Side-chain replacements in a minibinder against a HEPN domain-containing protein

The site on this HEPN domain-containing protein mixes nonpolar side chains with acids, bases and histidines on a largely helical surface. A binder has to cover the greasy parts without stripping water from polar groups that then find no partner. All structures and binding effects described here are computed, and none is measured.

Target: MVDSSRYEDWLKMAQKDLRGAKILFEAAGTEELVAFHCQQAVEKYLKAFLIKETGMLHGGHYLMGLLKKCYKINPDFEKFTNHIAYLNSFYIETRYPSSEGLVVEEEDAKKCIEYASEVLAYIF

Starting binder: QRARELIAVLLYFLRRLEEQEEEDDDDDDDEDEEDEYTSFPRRLIIRLLRRVERELEEEDGGGQ

Predicted complex (target, then binder):
Amino acid sequence: MVDSSRYEDWLKMAQKDLRGAKILFEAAGTEELVAFHCQQAVEKYLKAFLIKETGMLHGGHYLMGLLKKCYKINPDFEKFTNHIAYLNSFYIETRYPSSEGLVVEEEDAKKCIEYASEVLAYIF
Amino acid sequence: QRARELIAVLLYFLRRLEEQEEEDDDDDDDEDEEDEYTSFPRRLIIRLLRRVERELEEEDGGGQ
Repeated sequence: MVDSSRYEDWLKMAQKDLRGAKILFEAAGTEELVAFHCQQAVEKYLKAFLIKETGMLHGGHYLMGLLKKCYKINPDFEKFTNHIAYLNSFYIETRYPSSEGLVVEEEDAKKCIEYASEVLAYIF
Repeated sequence: QRARELIAVLLYFLRRLEEQEEEDDDDDDDEDEEDEYTSFPRRLIIRLLRRVERELEEEDGGGQ
């Protein structure tokens, strides 16, 4: 069956990414992975909303693009613009770290967790 | 305790990344974007797993 397209499964996966990121944050040297999985959590959350509202999976990893689709359906999502922009700003660091010398600091990872938590707390 | 919880999280994340790669590998060789998207996180997970496992062995005295 096509259970992988059901929005509840995507929400569950989003929650697991966030919980895992919080656990990782307690260990040294995890900041880039924490930021990545906060991005994953929000990505899956936004995809879940789009599946619920449109009946189909909206692919890709571009968080701002996903957010724009969401607020076209429900304008209340505009309140997450700064959260999503912040999470998205670490895209290079979490995927191409050695080429630019960019790093994710502990304070950055903590804020990623805070913002992802605020987004996922919004019940749709 | 905490080391085992970290290992469980890291293994879960690794399995999720592997499942994403398998789902997306069907058609385009030139546009294998999902493999590049997950390459660095996967390497980080493996590196952290090795580190945490070494620390666990040292704490248990197995590294003596």

The 64-residue binder meets the site with two helices and the loop between them. Replacements are always in the binder, and each mutant is made from and compared with the baseline, the best design so far.

The first mutant is R16F+Y37A. R16 in helix 1 grazes target M13, while Y37 in the loop lies against target F36, H61, Y91 and R95 and hydrogen-bonds to Q40. The pair greatly weakens predicted binding, and no reliable pose emerges. Alanine has neither ring nor hydroxyl, which is a likely cause, though R16F may contribute.

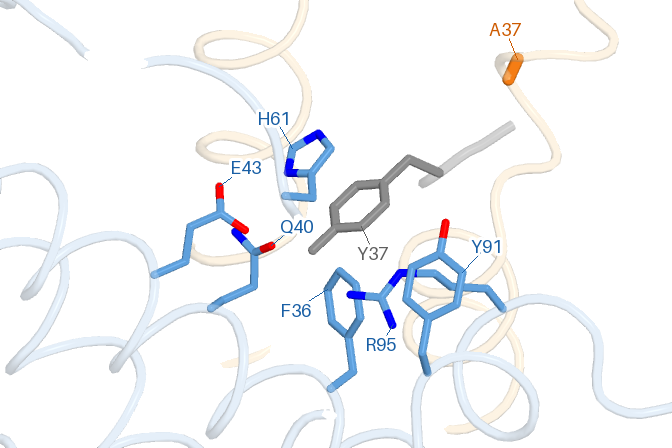
Y37A, overlaid on the baseline pose, with target F36, Q40, E43, H61, Y91 and R95; close-ups show old side chains in gray, new ones in orange and target residues in blue. These views use one predicted model apiece and draw its polar contacts as dashes; the text goes by what most predictions agree on, which may be fewer bonds.

V9S+Y12D alters helix 1, where V9 rests on target G20, I23 and L24, and Y12 on target K16. In predicted binding this mutant falls far short of the baseline. The model cannot place it with confidence, probably because small polar groups are poor substitutes for nonpolar cover.

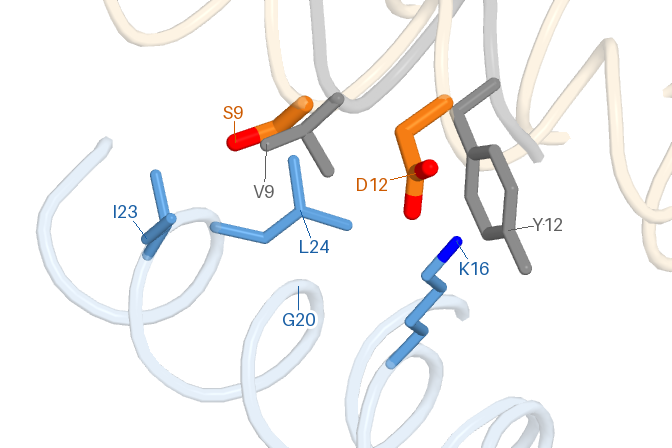
V9S+Y12D, overlaid on the baseline pose, with target K16, G20, I23 and L24.

In Q1S+E34R, the terminal Q1 has no lasting contact, and loop residue E34 hydrogen-bonds to target H61. When these replacements are introduced, predicted binding improves, and the mutant becomes the baseline. Neither new residue touches the target consistently, so contacts do not explain the gain. Reducing the loop's heavy negative charge may help.

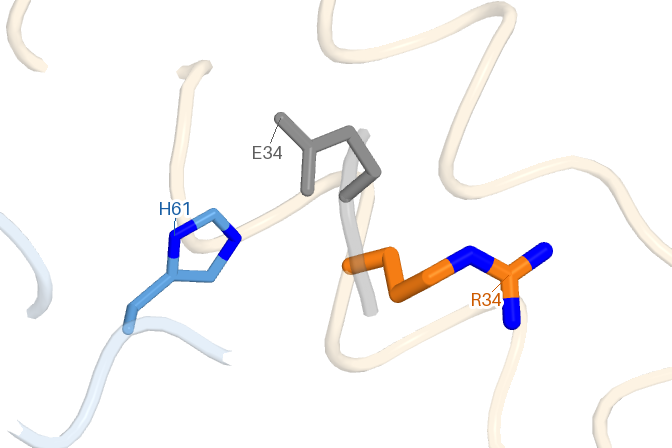
E34R with target H61.

L6F+F40R changes both helices. L6 sits on target I23, L24 and A27, and F40 on target E32, T94 and P97. The predicted consequence for complex formation is a gain, and both replacements are kept. F6 covers target L24, A27 and T30, while R40 lies along target E32 and I92 and forms a salt bridge with E32. A broader nonpolar face and a charge partner for the acid are both plausible causes.

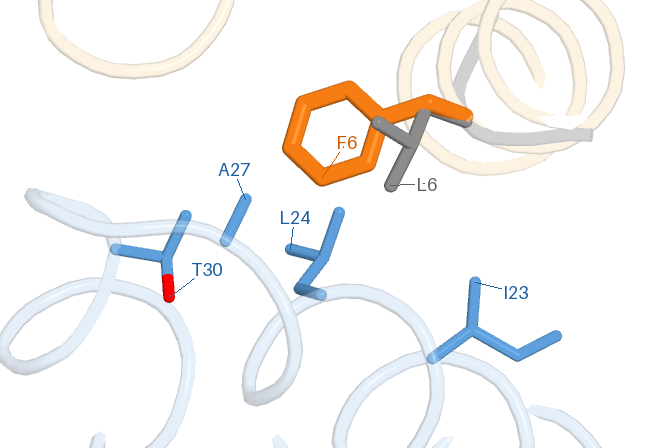
L6F with target I23, L24, A27 and T30.

E36L+S39K replaces loop residue E36, which brushes target T94, and S39 in helix 2, which has no stable contact. The modelled interaction is essentially undisturbed, and the baseline stays. L36 only skims target R95 and Y96, and K39 finds no partner, so both positions seem peripheral.

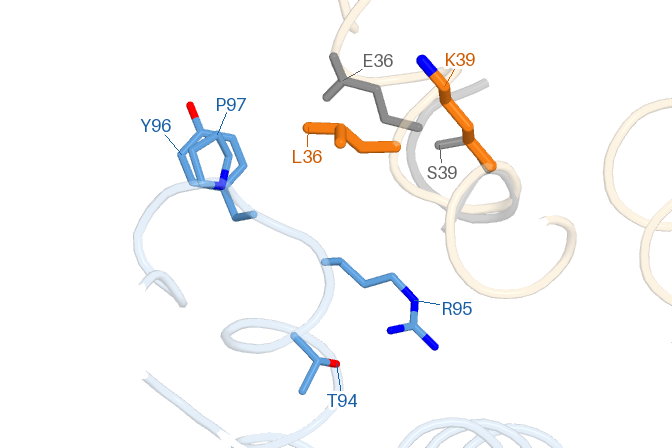
E36L+S39K with target T94, R95, Y96 and P97.

I45M+R51Y lies in helix 2, where I45 contacts target L33 and R51 hydrogen-bonds to the backbone of target A28. The pair sharply weakens predicted binding. M45 reaches target L33 and H37, but Y51 holds nothing, the binder shifts, and its L48 leaves target T30. The lost backbone bond or the longer methionine could each unseat the helix.

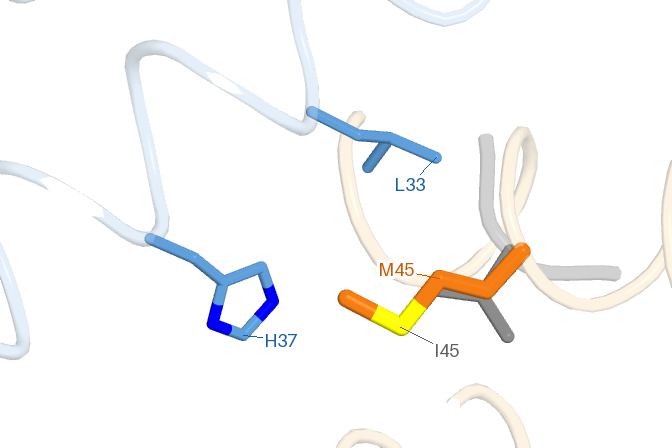
I45M with target L33 and H37.

In F6Q+Y37K, F6 starts on target L24, A27 and T30. Y37, in this baseline, touches target F36, H61 and Y91 and hydrogen-bonds to Q40 and E43. The mutant is predicted to underperform the baseline. Q6 retains only target L24, K37 makes no lasting contact, and binder D24 loses its hydrogen bond to target H61. Flexible polar chains apparently cannot replace the rings' packing.

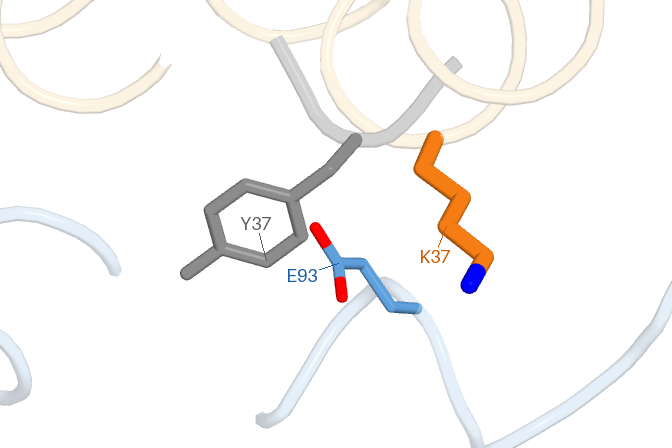
Y37K with target E93, the baseline binder overlaid on the mutant's pose.

Q20E+D32P involves Q20 in helix 1, at the fringe of target Q40, E43 and H61, and loop residue D32, which has no regular partner. With these replacements, predicted binding is left about the same, and neither is kept. E20 gains a salt bridge to target K44, and P32 stays clear. An ion pair at the edge may barely repay the water it displaces.

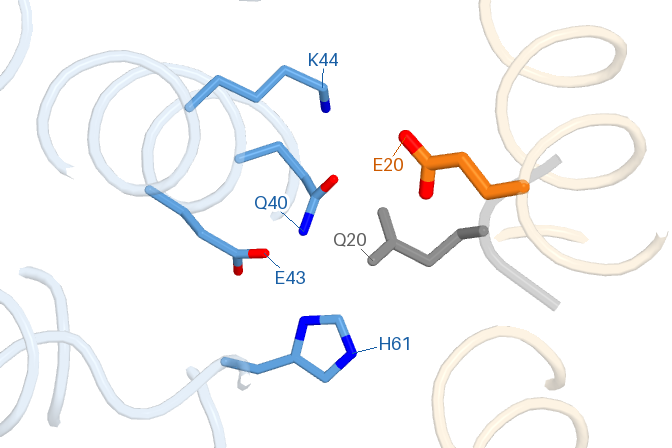
Q20E with target Q40, E43, K44 and H61.

F13N+Y37V replaces F13, which spans target D17, G20, L24 and H37 from helix 1, along with Y37 and its contacts around target F36 and Q40. The computed consequence for complex formation is a large loss, with no dependable pose. Both new side chains are probably too short to fill the space the rings leave.

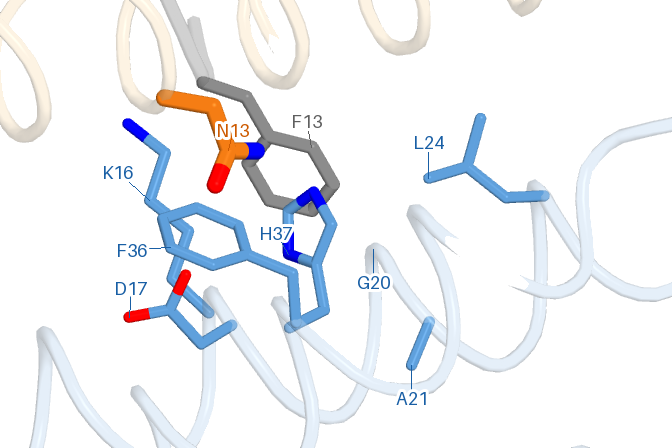
F13N with target K16, D17, G20, A21, L24, F36 and H37.

V9M+R40N changes V9, on target G20, I23 and L24, and R40, which pairs with target E32. The modelled interaction is severely undermined. M9 touches only target G20, and N40 only target P97. Binder F6 picks up target I23, but binder E5, L10 and Y37 lose their packing on target I23, L24 and F36, respectively. Methionine may be too long for this close approach between helices, and the salt bridge disappears as well.

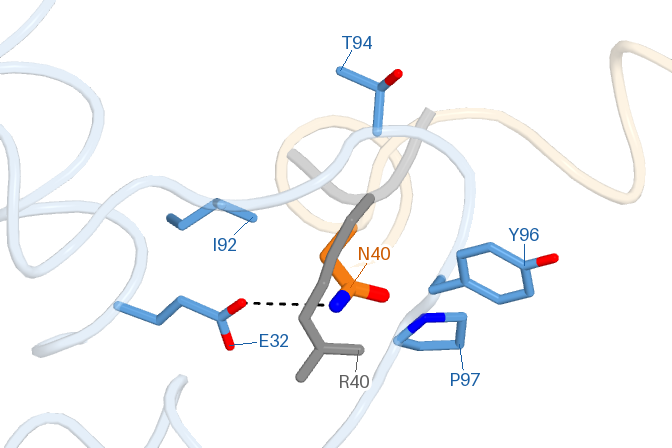
R40N with target E32, I92, T94, Y96 and P97.

In L17Y+E36R, L17 of helix 1 contacts target F36, and E36 just reaches target T94. The pair strengthens predicted binding and enters the baseline. Y17 keeps target F36 and adds packing and a hydrogen bond with target H37. Binder L44 gains target L33, although binder D24 releases target H61. Tyrosine suits a spot that is both aromatic and polar, but R36, despite lacking a steady contact, may help through its charge.

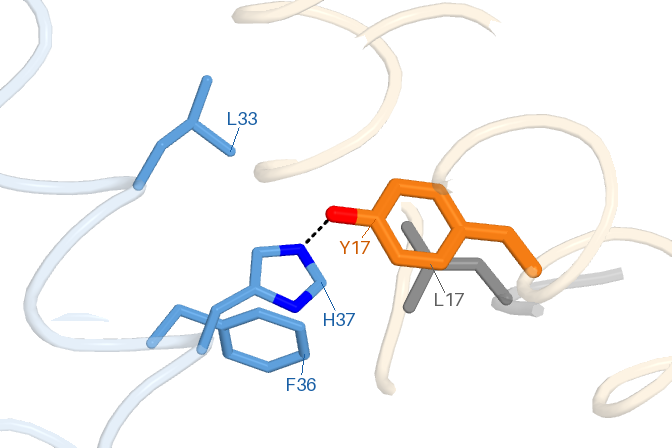
L17Y with target L33, F36 and H37.

F6K+Y37R replaces F6, on target L24, A27 and T30, and Y37, now on target F36 and H61 with a hydrogen bond to Q40. Predicted binding is far poorer than the baseline's. K6 touches only target I23, and R37 has no fixed partner. The binder moves, its V9, R40 and P41 lose packing contacts, and its R16 comes near the like-charged target K44. The rings probably help hold the binder in register.

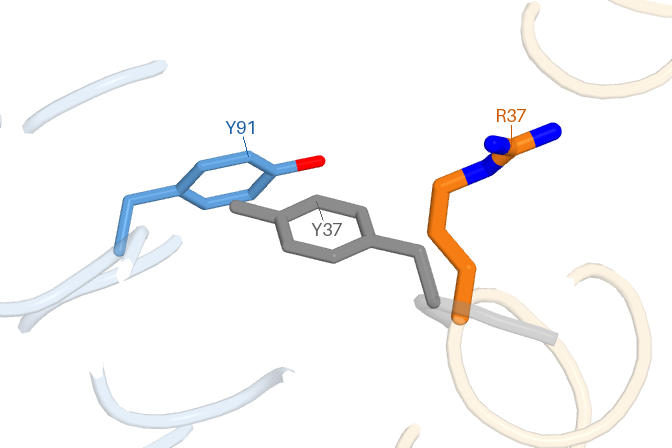
Y37R with target Y91, the baseline binder overlaid on the mutant's pose.

Q20E+I45A alters Q20, lightly touching target Q40 and H61, and I45, on target L33. When the two are introduced, predicted binding hardly changes, and the baseline stands. E20 forms no salt bridge this time, and A45 only grazes target L33. Binder Y17 loses target F36, and binder L44 loses target L33. The contacts do not explain this tolerance, but bulk at position 45 appears dispensable.

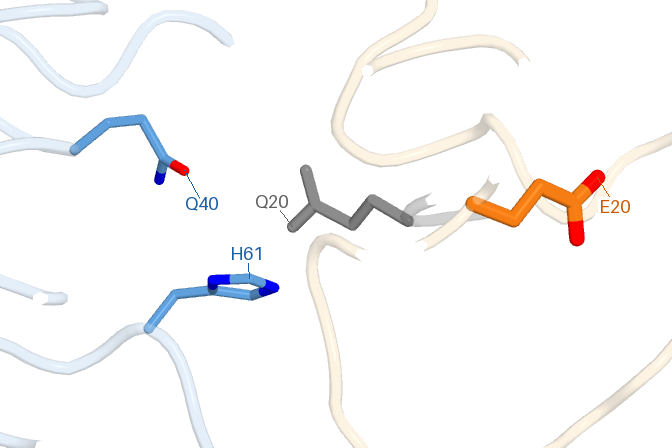
Q20E with target Q40 and H61.

F6K+P41M replaces F6 on its patch around target L24, and P41, which meets target F36 from helix 2. The predicted consequence for complex formation is a loss. K6 lies on target E26 and A27, while M41 spreads over target E32, L33 and F36. Binder R34 gains a salt bridge to target E43 and a hydrogen bond to H61, but binder Y37 loses target Q40 and H61, and binder L44 loses target E32. The added contacts seem not to offset those given up.

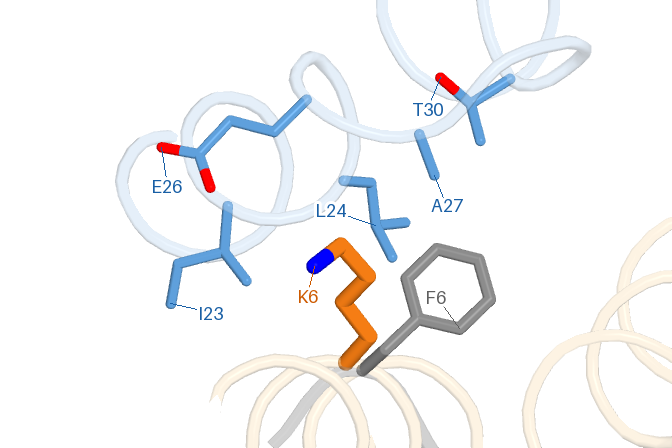
F6K with target I23, L24, E26, A27 and T30.

Y37L+R40H changes Y37, held by target F36, Q40 and H61, and R40, salt-bridged to target E32. The modelled interaction is undermined. L37 touches target H61 and R95. H40 hydrogen-bonds to target E32 and lies along T94 through P97, while binder R16 approaches target K44. Leucine cannot hydrogen-bond through its side chain and histidine is mostly neutral, so either could account for the decline.

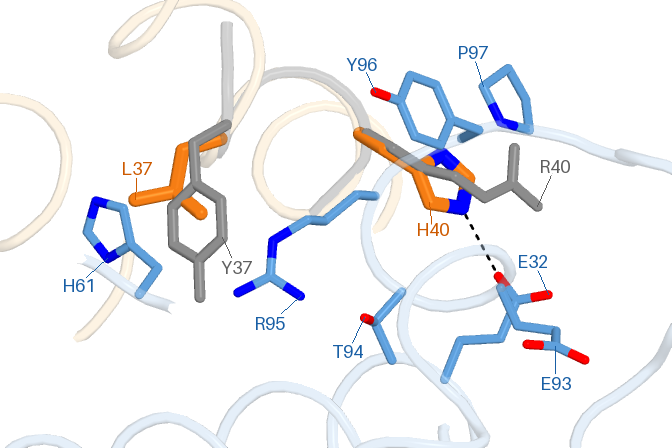
Y37L+R40H with target E32, H61, E93, T94, R95, Y96 and P97.

F6K+I46T combines a replacement of F6, on target L24, A27 and T30, with one of I46 in helix 2, which has no sustained target contact. The pair greatly weakens predicted binding, leaving no trustworthy pose. Lysine again puts charge on a nonpolar patch, and threonine may loosen the binder's own fold.

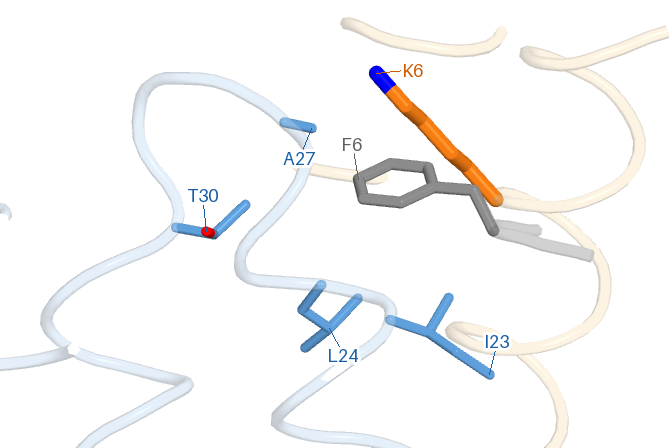
F6K, overlaid on the baseline pose, with target I23, L24, A27 and T30.

In Y17E+L44I, Y17 starts against target F36 and hydrogen-bonded to H37, while L44 of helix 2 rests on target E32 and L33. The mutant is predicted to underperform the baseline badly, and its placement is uncertain. Glutamate likely brings an unwelcome charge beside target F36, and the branching of isoleucine may also fit poorly.

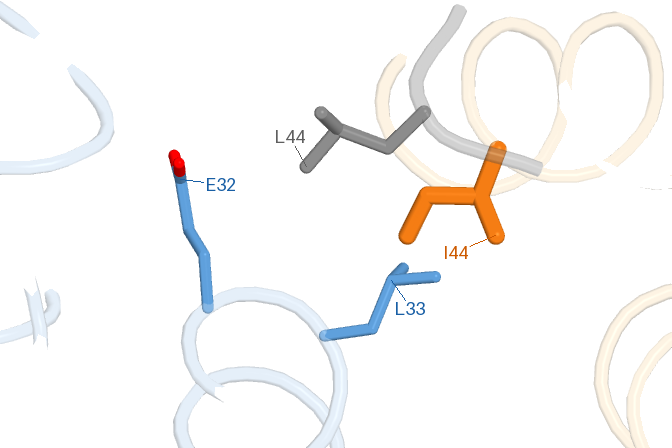
L44I, overlaid on the baseline pose, with target E32 and L33.

The best design overall carries Q1S+L6F+L17Y+E34R+E36R+F40R. Its interface is modelled with confidence, and its predicted binding is far better than that of the starting binder.

Final binder: SRAREFIAVLLYFLRRYEEQEEEDDDDDDDEDERDRYTSRPRRLIIRLLRRVERELEEEDGGGQ

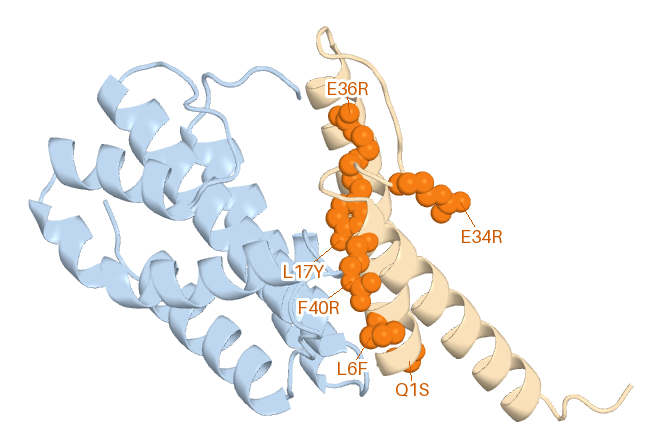
The final complex, with the target in pale blue, the binder in pale orange and side chains that differ from the start as orange spheres.

Because the replacements come in pairs, preferences at single positions remain inferences. On helix 1, the predictions favor nonpolar cover for the target surface from G20 to A27, with phenylalanine at binder positions 6 and 13 and a compact valine at 9. They also favor binder Y12 against target K16, and tyrosine at 17 to meet target F36 and H37. In the loop they favor Y37, whose ring packs on target F36 and H61 while it hydrogen-bonds to Q40. Every mutant replacing it is predicted to bind less well.

On helix 2, the favored arrangement has binder R40 paired with target E32, binder P41, L44 and L48 on target F36, L33 and T30, and binder R51 at the backbone of target A28. Binder positions 20, 32, 36 and 39 appear tolerant, and 45 accepts alanine. The predictions argue against polar or charged side chains at 6, 9 and 13, an acid at 12 or 17, and giving up the ring at 37 or the arginine at 40.